Biochemist: The binder covers a patch of the halobacterial ribonuclease VapC where strands, helices and their neighbouring loops meet.

The target sequence is: MFLDTSAIIAYQQGDERAVEYLDDGRPWYTSTICAFEYINGRLGSGETDVLAVRQEFSDVQTLDLNEPIAVEAARLQDEIMTDGGRLATADMLVAATARSTGDELVVADSDFETEVLQTVMEVTNLRK

The starting 93-residue minibinder is: MLEEQKEFVRKMLELYLEGKNEEFQETIQLVFQSEPETARIIFKAFKKGLKKIGKKEEYKKLSEEEKRKKFEEGMKVAEEYLEEEERRRRRRQ

Computed backbone of the complex, before any changes:
């Protein structure tokens, strides 16, 4: 399964629905963008042990941003615009990373535009 | 490139099932540098093979002979998927 930042956080917090859904979906993937977003939520002191924060989700495999993914993100954005949707750049890059694994993108965010993205790829929102 | 795809899937299954996380990470990054459709096909084949083999924790408990049999069953499923995707691709050309 491909986990965005919100799904990783929900699992780490012991959210019952996230744990139950994700435990059977190993291996887990994420984007380097999502890895940064998770760590970024813990910053502020200037002395944060960022590698220790990364180790909190050490069983999630990160996938790098590259030019094929940037092009795929552009394809995805163009596809969803026919339905009136448009995602922010970071969300599109994450979605393109997920589509390139052939796995579902799992989110846990009630504000995520799940239905827009579901027109072009498999998305599961644990908050819907 | 069908044989190269089979080699990547075999390597991904071996590394994942043996708990070689760093080498697994390196291998999936290499696959991920392919065109997105090619990467998707390899990852899906890996997922289908892994589903046939079962959970890593249960696999580790098997004897070496049982591991070999299970692994080849999973590889057969993955290879059948890769072969079907190759036939589908040729029809579109």
């Amino acid at each position: 399964m491909f986990l965005d930042t919100s799904a990783i956080i929900a699992y780490q917090q012991g959210d019952e629905r996230a744990v139950e859904y994700l435990d059977d979906g190993r291996p887990w993937y994420t984007s380097t963008i999502c890895a940064f977003e998770y760590i970024n939520g813990r910053l502020g002191s200037g002395e944060t042990d960022v590698l220790a924060v990364r180790q909190e989700f050490s069983d999630v495999q990160t996938l790098d941003l590259n030019e094929p993914i940037a092009v795929e993100a552009a394809r995805l954005q163009d596809e969803i615009m026919t339905d009136g949707g448009r995602l922010a750049t970071a969300d599109m890059l994450v979605a393109a990373t997920a589509r390139s694994t052939g796995d579902e993108l799992v989110v846990a965010d009630s504000d995520f535009e799940t239905e827009v993205l579901q027109t072009v790829m498999e998305v599961t929102n644990l908050r819907k | 490139m069908l044989e190269e795809q089979k080699e990547f899937v075999r390597k991904m299954l071996e590394l994942y099932l043996e708990g070689k996380n760093e080498e697994f990470q390196e291998t999936i990054q290499l696959v991920f540098q392919s065109e997105p459709e090619t990467a998707r096909i390899i990852f899906k084949a890996f997922k289908k093979g892994l589903k046939k083999i079962g959970k890593k924790e249960e696999y580790k408990k098997l004897s070496e002979e049982e591991k070999r049999k299970k692994f080849e069953e999973g590889m057969k499923v993955a290879e059948e998927y890769l072969e079907e995707e190759e036939r589908r691709r040729r029809r579109r050309q």

How do they fit together?

Structural biologist: The binder's second helix lies against the target strands carrying Tyr29 and Gln61 to Leu63. Its third helix passes the target's Glu72 and the stretch from Ser100 to Asp103. All structures and binding outcomes here are computed, with none measured. Each candidate is compared with the template, the best design so far.

Biochemist: What does p.Phe43His do in the binder's third helix?

Structural biologist: It is expected to hurt. Phe43 rests against the target's Tyr29 and Thr101. Histidine hydrogen-bonds to Tyr29 and the Thr101 backbone, but binder Phe32 trades target Ile69 and Thr97 for Thr101. The new bonds may not repay the cost of burying a polar ring.

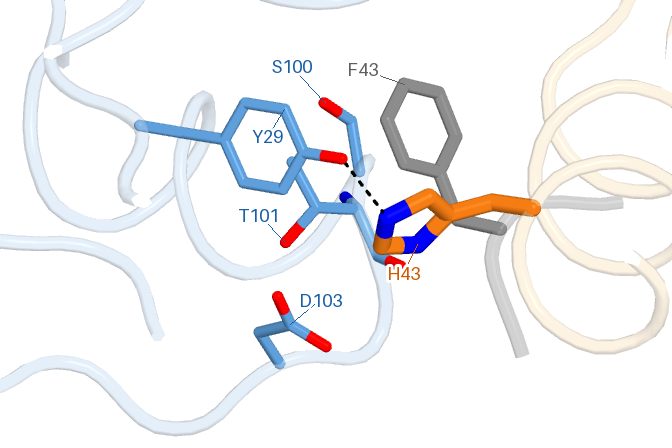
The p.Phe43His site with target Tyr29 and Thr101, showing the old side chain in gray, the new in orange and target residues in blue. Only one of the repeated predictions is pictured each time, with dashes for its possible hydrogen bonds; only those that persist from model to model count as bonds in the text.

Biochemist: And next door, p.Lys44His?

Structural biologist: That is a predicted loss. Lys44 lies against Gly102 in a target loop, whereas histidine only grazes Thr101 and Gly102, perhaps because it lacks lysine's flexible reach.

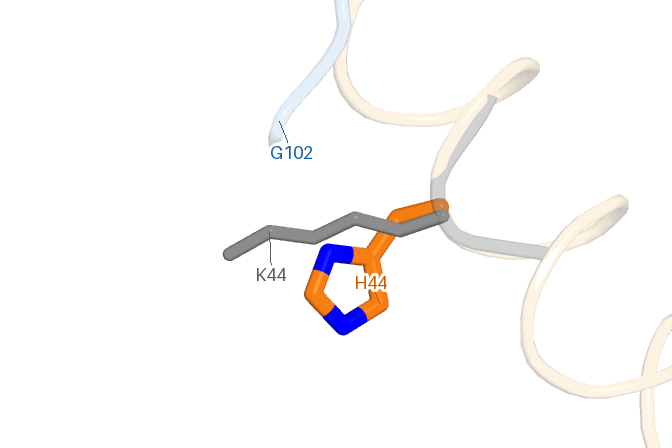
The p.Lys44His site beside target Gly102.

Biochemist: What about p.Lys47Arg, further along that helix?

Structural biologist: It is expected to help, and Arg47 enters the template. Arginine keeps lysine's salt bridge to target Asp103, packs against that residue and adds a hydrogen bond to the Gly102 backbone. Its broad guanidinium group seems suited to engaging both parts of this loop.

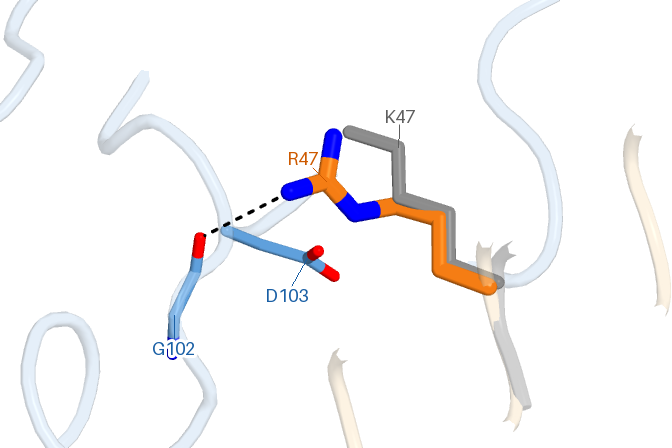
The p.Lys47Arg site with target Gly102 and Asp103.

Biochemist: With Arg47 present, how does p.Phe43His fare?

Structural biologist: It is again predicted to be harmful. Histidine retains the packing against target Tyr29 and Thr101 and hydrogen-bonds to both. However, binder Phe32 changes partners as before, and binder Ile28 loses target Gln61. Extra hydrogen bonds need not make a better interface.

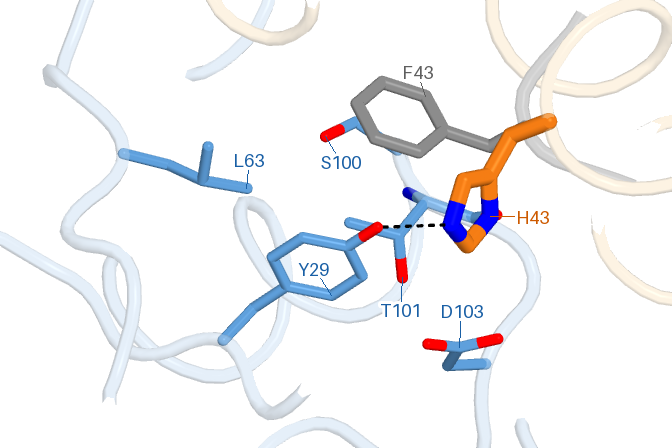
The p.Phe43His site among target Tyr29, Leu63 and Thr101.

Biochemist: And p.Phe43Lys?

Structural biologist: A large predicted loss. This candidate cannot be placed reliably on the target, so its contacts are unknown. A charged chain is plausibly a poor substitute for the ring between target Tyr29 and Thr101.

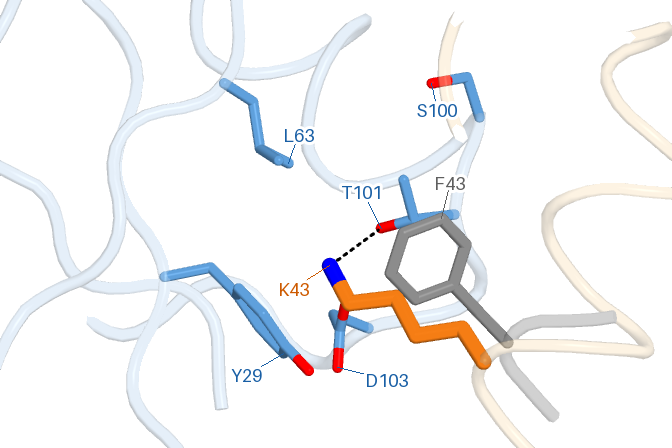
The p.Phe43Lys site among target Tyr29, Leu63 and Thr101.

Biochemist: In the binder's second helix, what does p.Gln25His do?

Structural biologist: It is predicted to be harmless but no better, so the template keeps Gln25. A hydrogen bond to the target's Thr62 backbone gives way to one with Gln61, possibly an even trade. Binder Arg40 also moves away from both an attractive partner, target Glu72, and a repulsive one, Arg99.

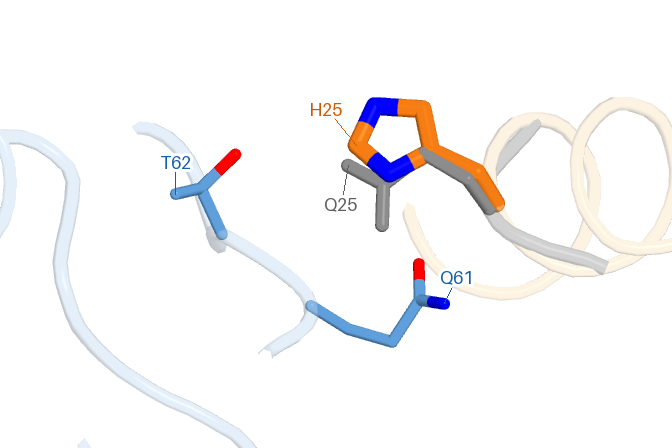
The p.Gln25His site with target Gln61 and Thr62.

Biochemist: How about p.Ala39Val in the third helix?

Structural biologist: That is expected to hurt badly. Either residue only brushes target Ser100, but with valine, binder Pro36 and Arg40 both lose target Glu72, and Arg40 also leaves Gly102. The branched side chain may disturb how the helix sits.

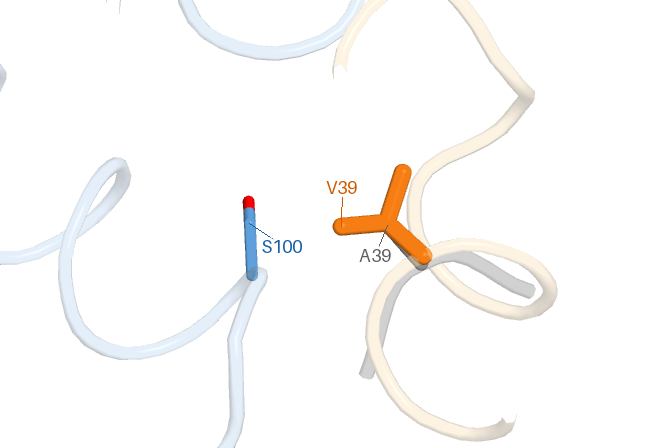
The p.Ala39Val site beside target Ser100.

Biochemist: What follows from p.Arg47Glu?

Structural biologist: A large predicted loss. Arginine's salt bridge to target Asp103 and hydrogen bond to Gly102 disappear, leaving two negative charges close together. This supports the idea that the loop prefers a positive partner.

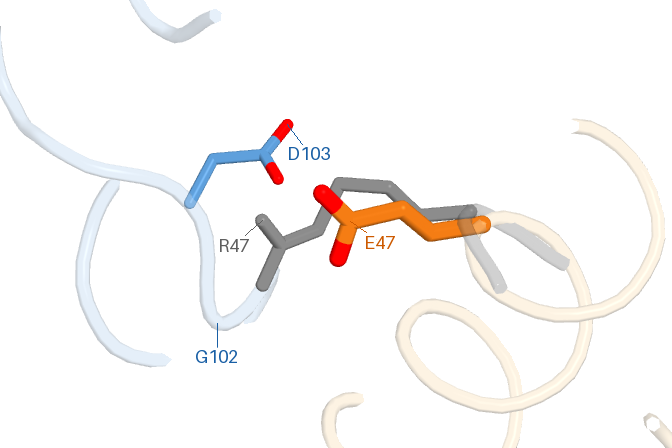
The p.Arg47Glu site with target Gly102 and Asp103.

Biochemist: And p.Gln29Ile in the second helix?

Structural biologist: It is predicted to be very harmful. In the template, Gln29 touches target Leu63 and hydrogen-bonds to the Asp64 backbone. Isoleucine's side chain cannot make that bond, which may matter, but there is no trustworthy arrangement of this complex to inspect.

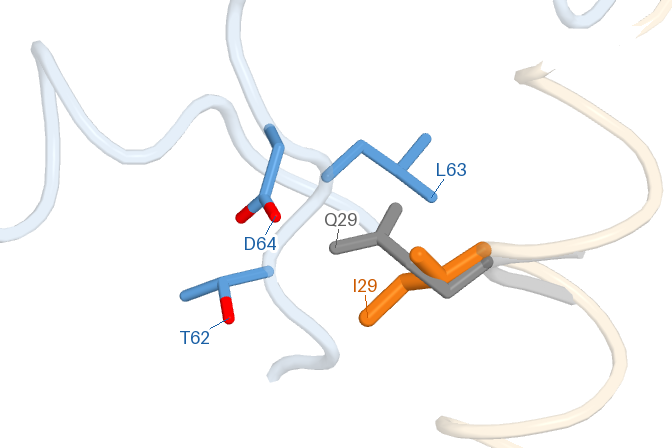
The p.Gln29Ile variant laid onto the earlier design's pose, with target Thr62, Leu63 and Asp64.

Biochemist: One turn along, what does p.Phe32Met do?

Structural biologist: It brings a predicted gain, and Met32 joins the template. Phenylalanine sits against target Leu63, Ile69, Thr97 and Ser100. Methionine exchanges Thr97 for Thr101 and keeps the rest, along with the hydrogen bond from its backbone to target Asn66, though binder Lys44 loses target Gly102. A flexible nonpolar chain may fit this patch better than a rigid ring.

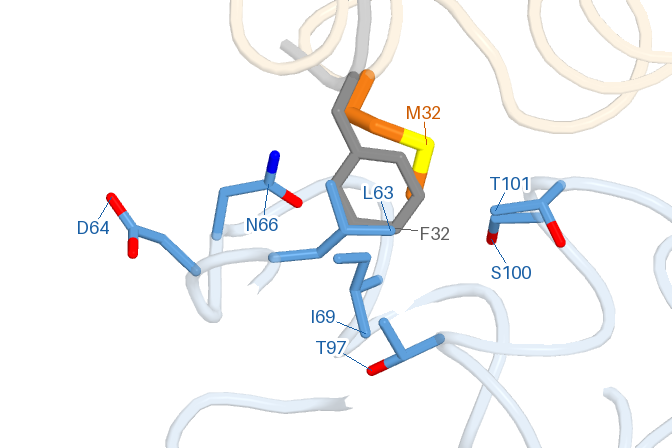
The p.Phe32Met site among target Leu63, Ile69, Thr97, Ser100 and Thr101.

Biochemist: What about p.Arg40His in the third helix?

Structural biologist: It is expected to hurt. Arg40 forms a salt bridge with target Glu72 while lying near the positive Arg99. Histidine keeps the contacts with target Ser100 and Gly102 and bonds to the Arg99 backbone, but gives up the bridge. Here that attraction apparently outweighs the nearby repulsion.

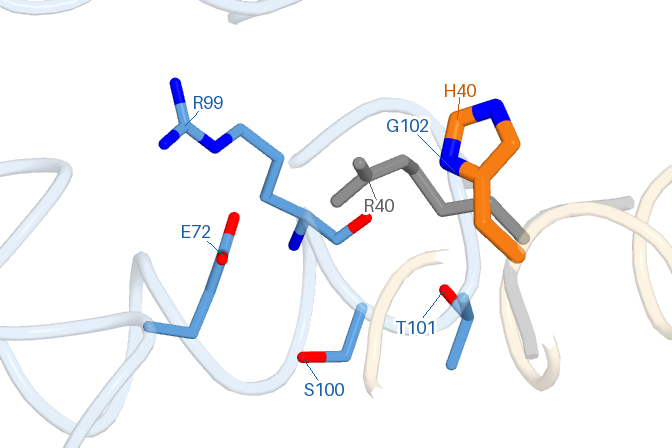
The p.Arg40His site with target Glu72, Arg99, Ser100 and Gly102.

Biochemist: And p.Pro36Tyr, earlier in that helix?

Structural biologist: The predicted loss is large. Proline rests on the target helix at Pro68 and Glu72. Tyrosine reaches Ile69, Glu72 and Ser100 and bonds to the Ala96 and Ser100 backbones. Meanwhile binder Arg40 loses its salt bridge, and binder Glu37 pairs with target Arg99 but approaches the like-charged Glu72. The bulky ring seems to make its contacts at its neighbours' expense.

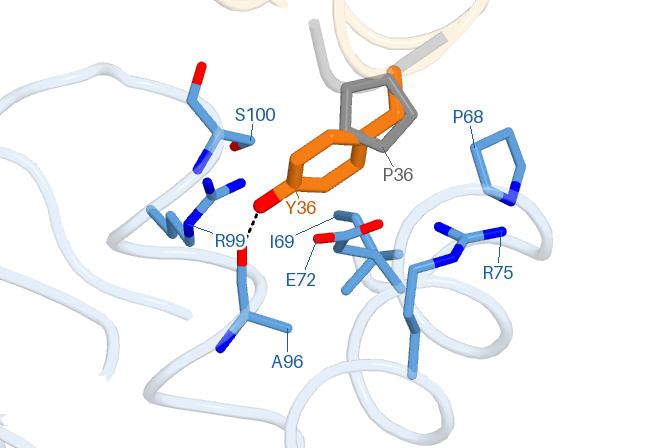
The p.Pro36Tyr site among target Pro68, Ile69, Glu72, Ala96 and Ser100.

Biochemist: How does p.Phe43Tyr fare?

Structural biologist: It is predicted to be very harmful. The binder docks differently, with the ring leaving target Tyr29 and Thr101 to lie against Arg99 and Met121 and bond to the Arg99 backbone. Taken with histidine and lysine, this suggests that the original site tolerates polar groups poorly, even a single hydroxyl.

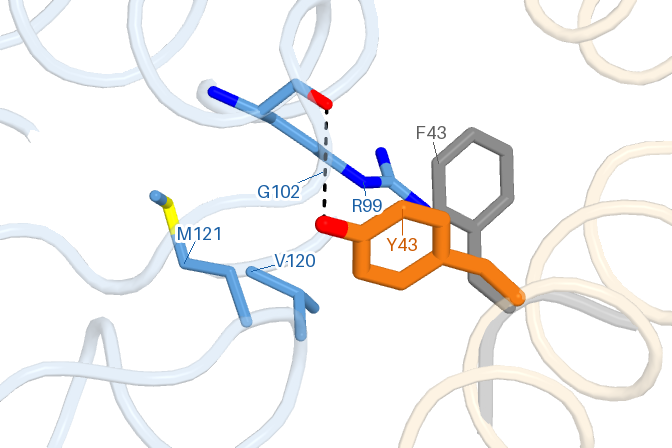
The p.Phe43Tyr site, with the old binder laid onto the new pose beside target Arg99 and Met121.

Biochemist: What does p.Gln29Asn do?

Structural biologist: It is expected to help, and the template takes Asn29. In this background, both amides hydrogen-bond to the target backbone at Thr62 and Asp64 and touch Leu63 and Asp64. Binder Gln25 gains packing against target Thr62, but the contacts otherwise leave the result unexplained.

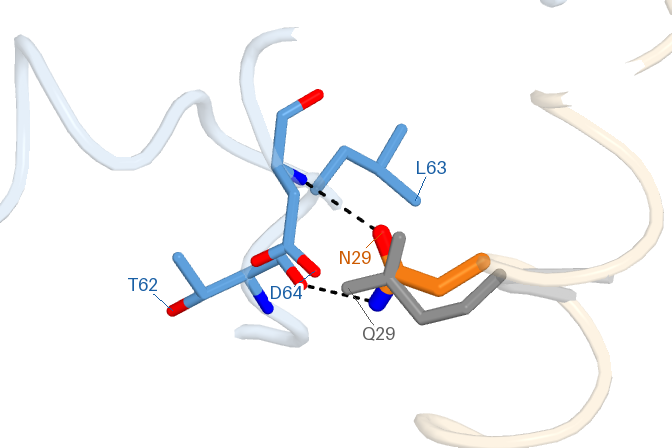
The p.Gln29Asn site with target Thr62, Leu63 and Asp64.

Biochemist: And p.Met32Ala?

Structural biologist: A predicted loss. The backbone bond to target Asn66 survives, but the packing against Leu63, Ile69, Ser100 and Thr101 is gone. Alanine is presumably too small to cover the patch.

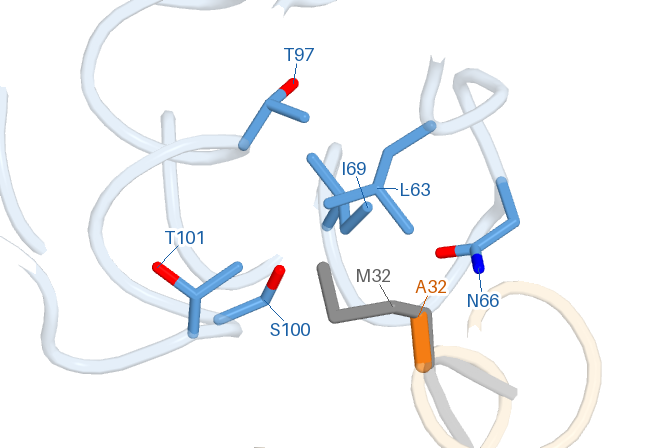
The p.Met32Ala site among target Leu63, Asn66, Ile69, Ser100 and Thr101.

Biochemist: What about p.Pro36Gln?

Structural biologist: It is expected to hurt considerably. Glutamine gives up proline's contacts with target Pro68 and Glu72 and finds no lasting partner, while binder Phe24, Gln25 and Asn29 lose some packing. As with tyrosine, the result suggests that compact, rigid proline helps seat the binder.

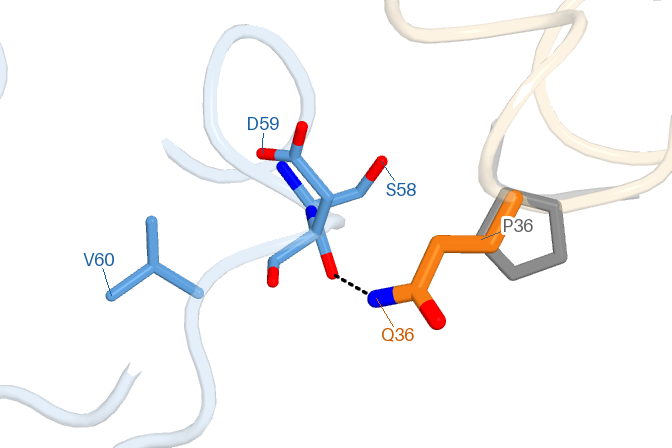
The p.Pro36Gln site, with the old binder laid onto the new pose beside target Ser58, Asp59 and Val60.

Biochemist: Which design comes out best overall?

Structural biologist: The one combining p.Lys47Arg, p.Phe32Met and p.Gln29Asn. It shows a large predicted gain over the start, and its interface is modelled with confidence.

Its sequence is: MLEEQKEFVRKMLELYLEGKNEEFQETINLVMQSEPETARIIFKAFRKGLKKIGKKEEYKKLSEEEKRKKFEEGMKVAEEYLEEEERRRRRRQ

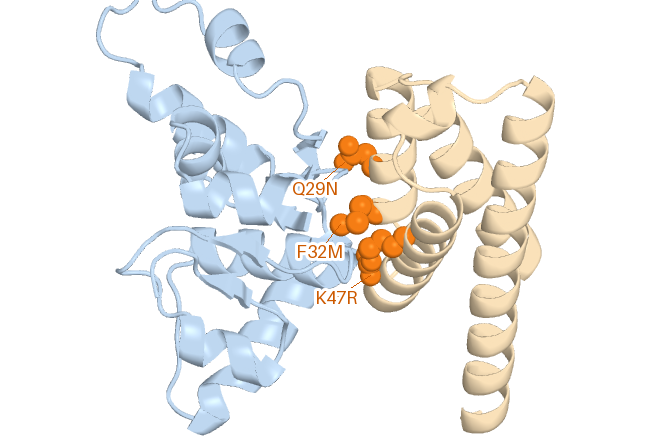
The whole final complex, with the target pale blue, the binder pale orange and side chains that differ from the start as orange spheres.

Biochemist: So what does this target want from a binder?

Structural biologist: The predictions favor a nonpolar centre, with binder Met32 against target Leu63 and Ile69, and binder Phe43 against target Tyr29 and Thr101. Around it, they favor a short amide at binder position 29 for the target's backbone, and arginines at 40 and 47 for target Glu72 and Asp103. Binder positions 36 and 39 do best as compact proline and alanine, while 25 accepts glutamine or histidine.

The binder's Tyr16, Phe24, Ile28 and Phe46 extend the modelled packing around target Pro27 and Tyr29, and its Lys55 pairs with target Asp24, though no mutation tests these.

On the binder, the predictions argue against polar groups at 43, negative charge at 47, added bulk at 36 or 39, histidine at 40 or 44, isoleucine at 29, and a side chain at 32 too small to reach the target's nonpolar patch.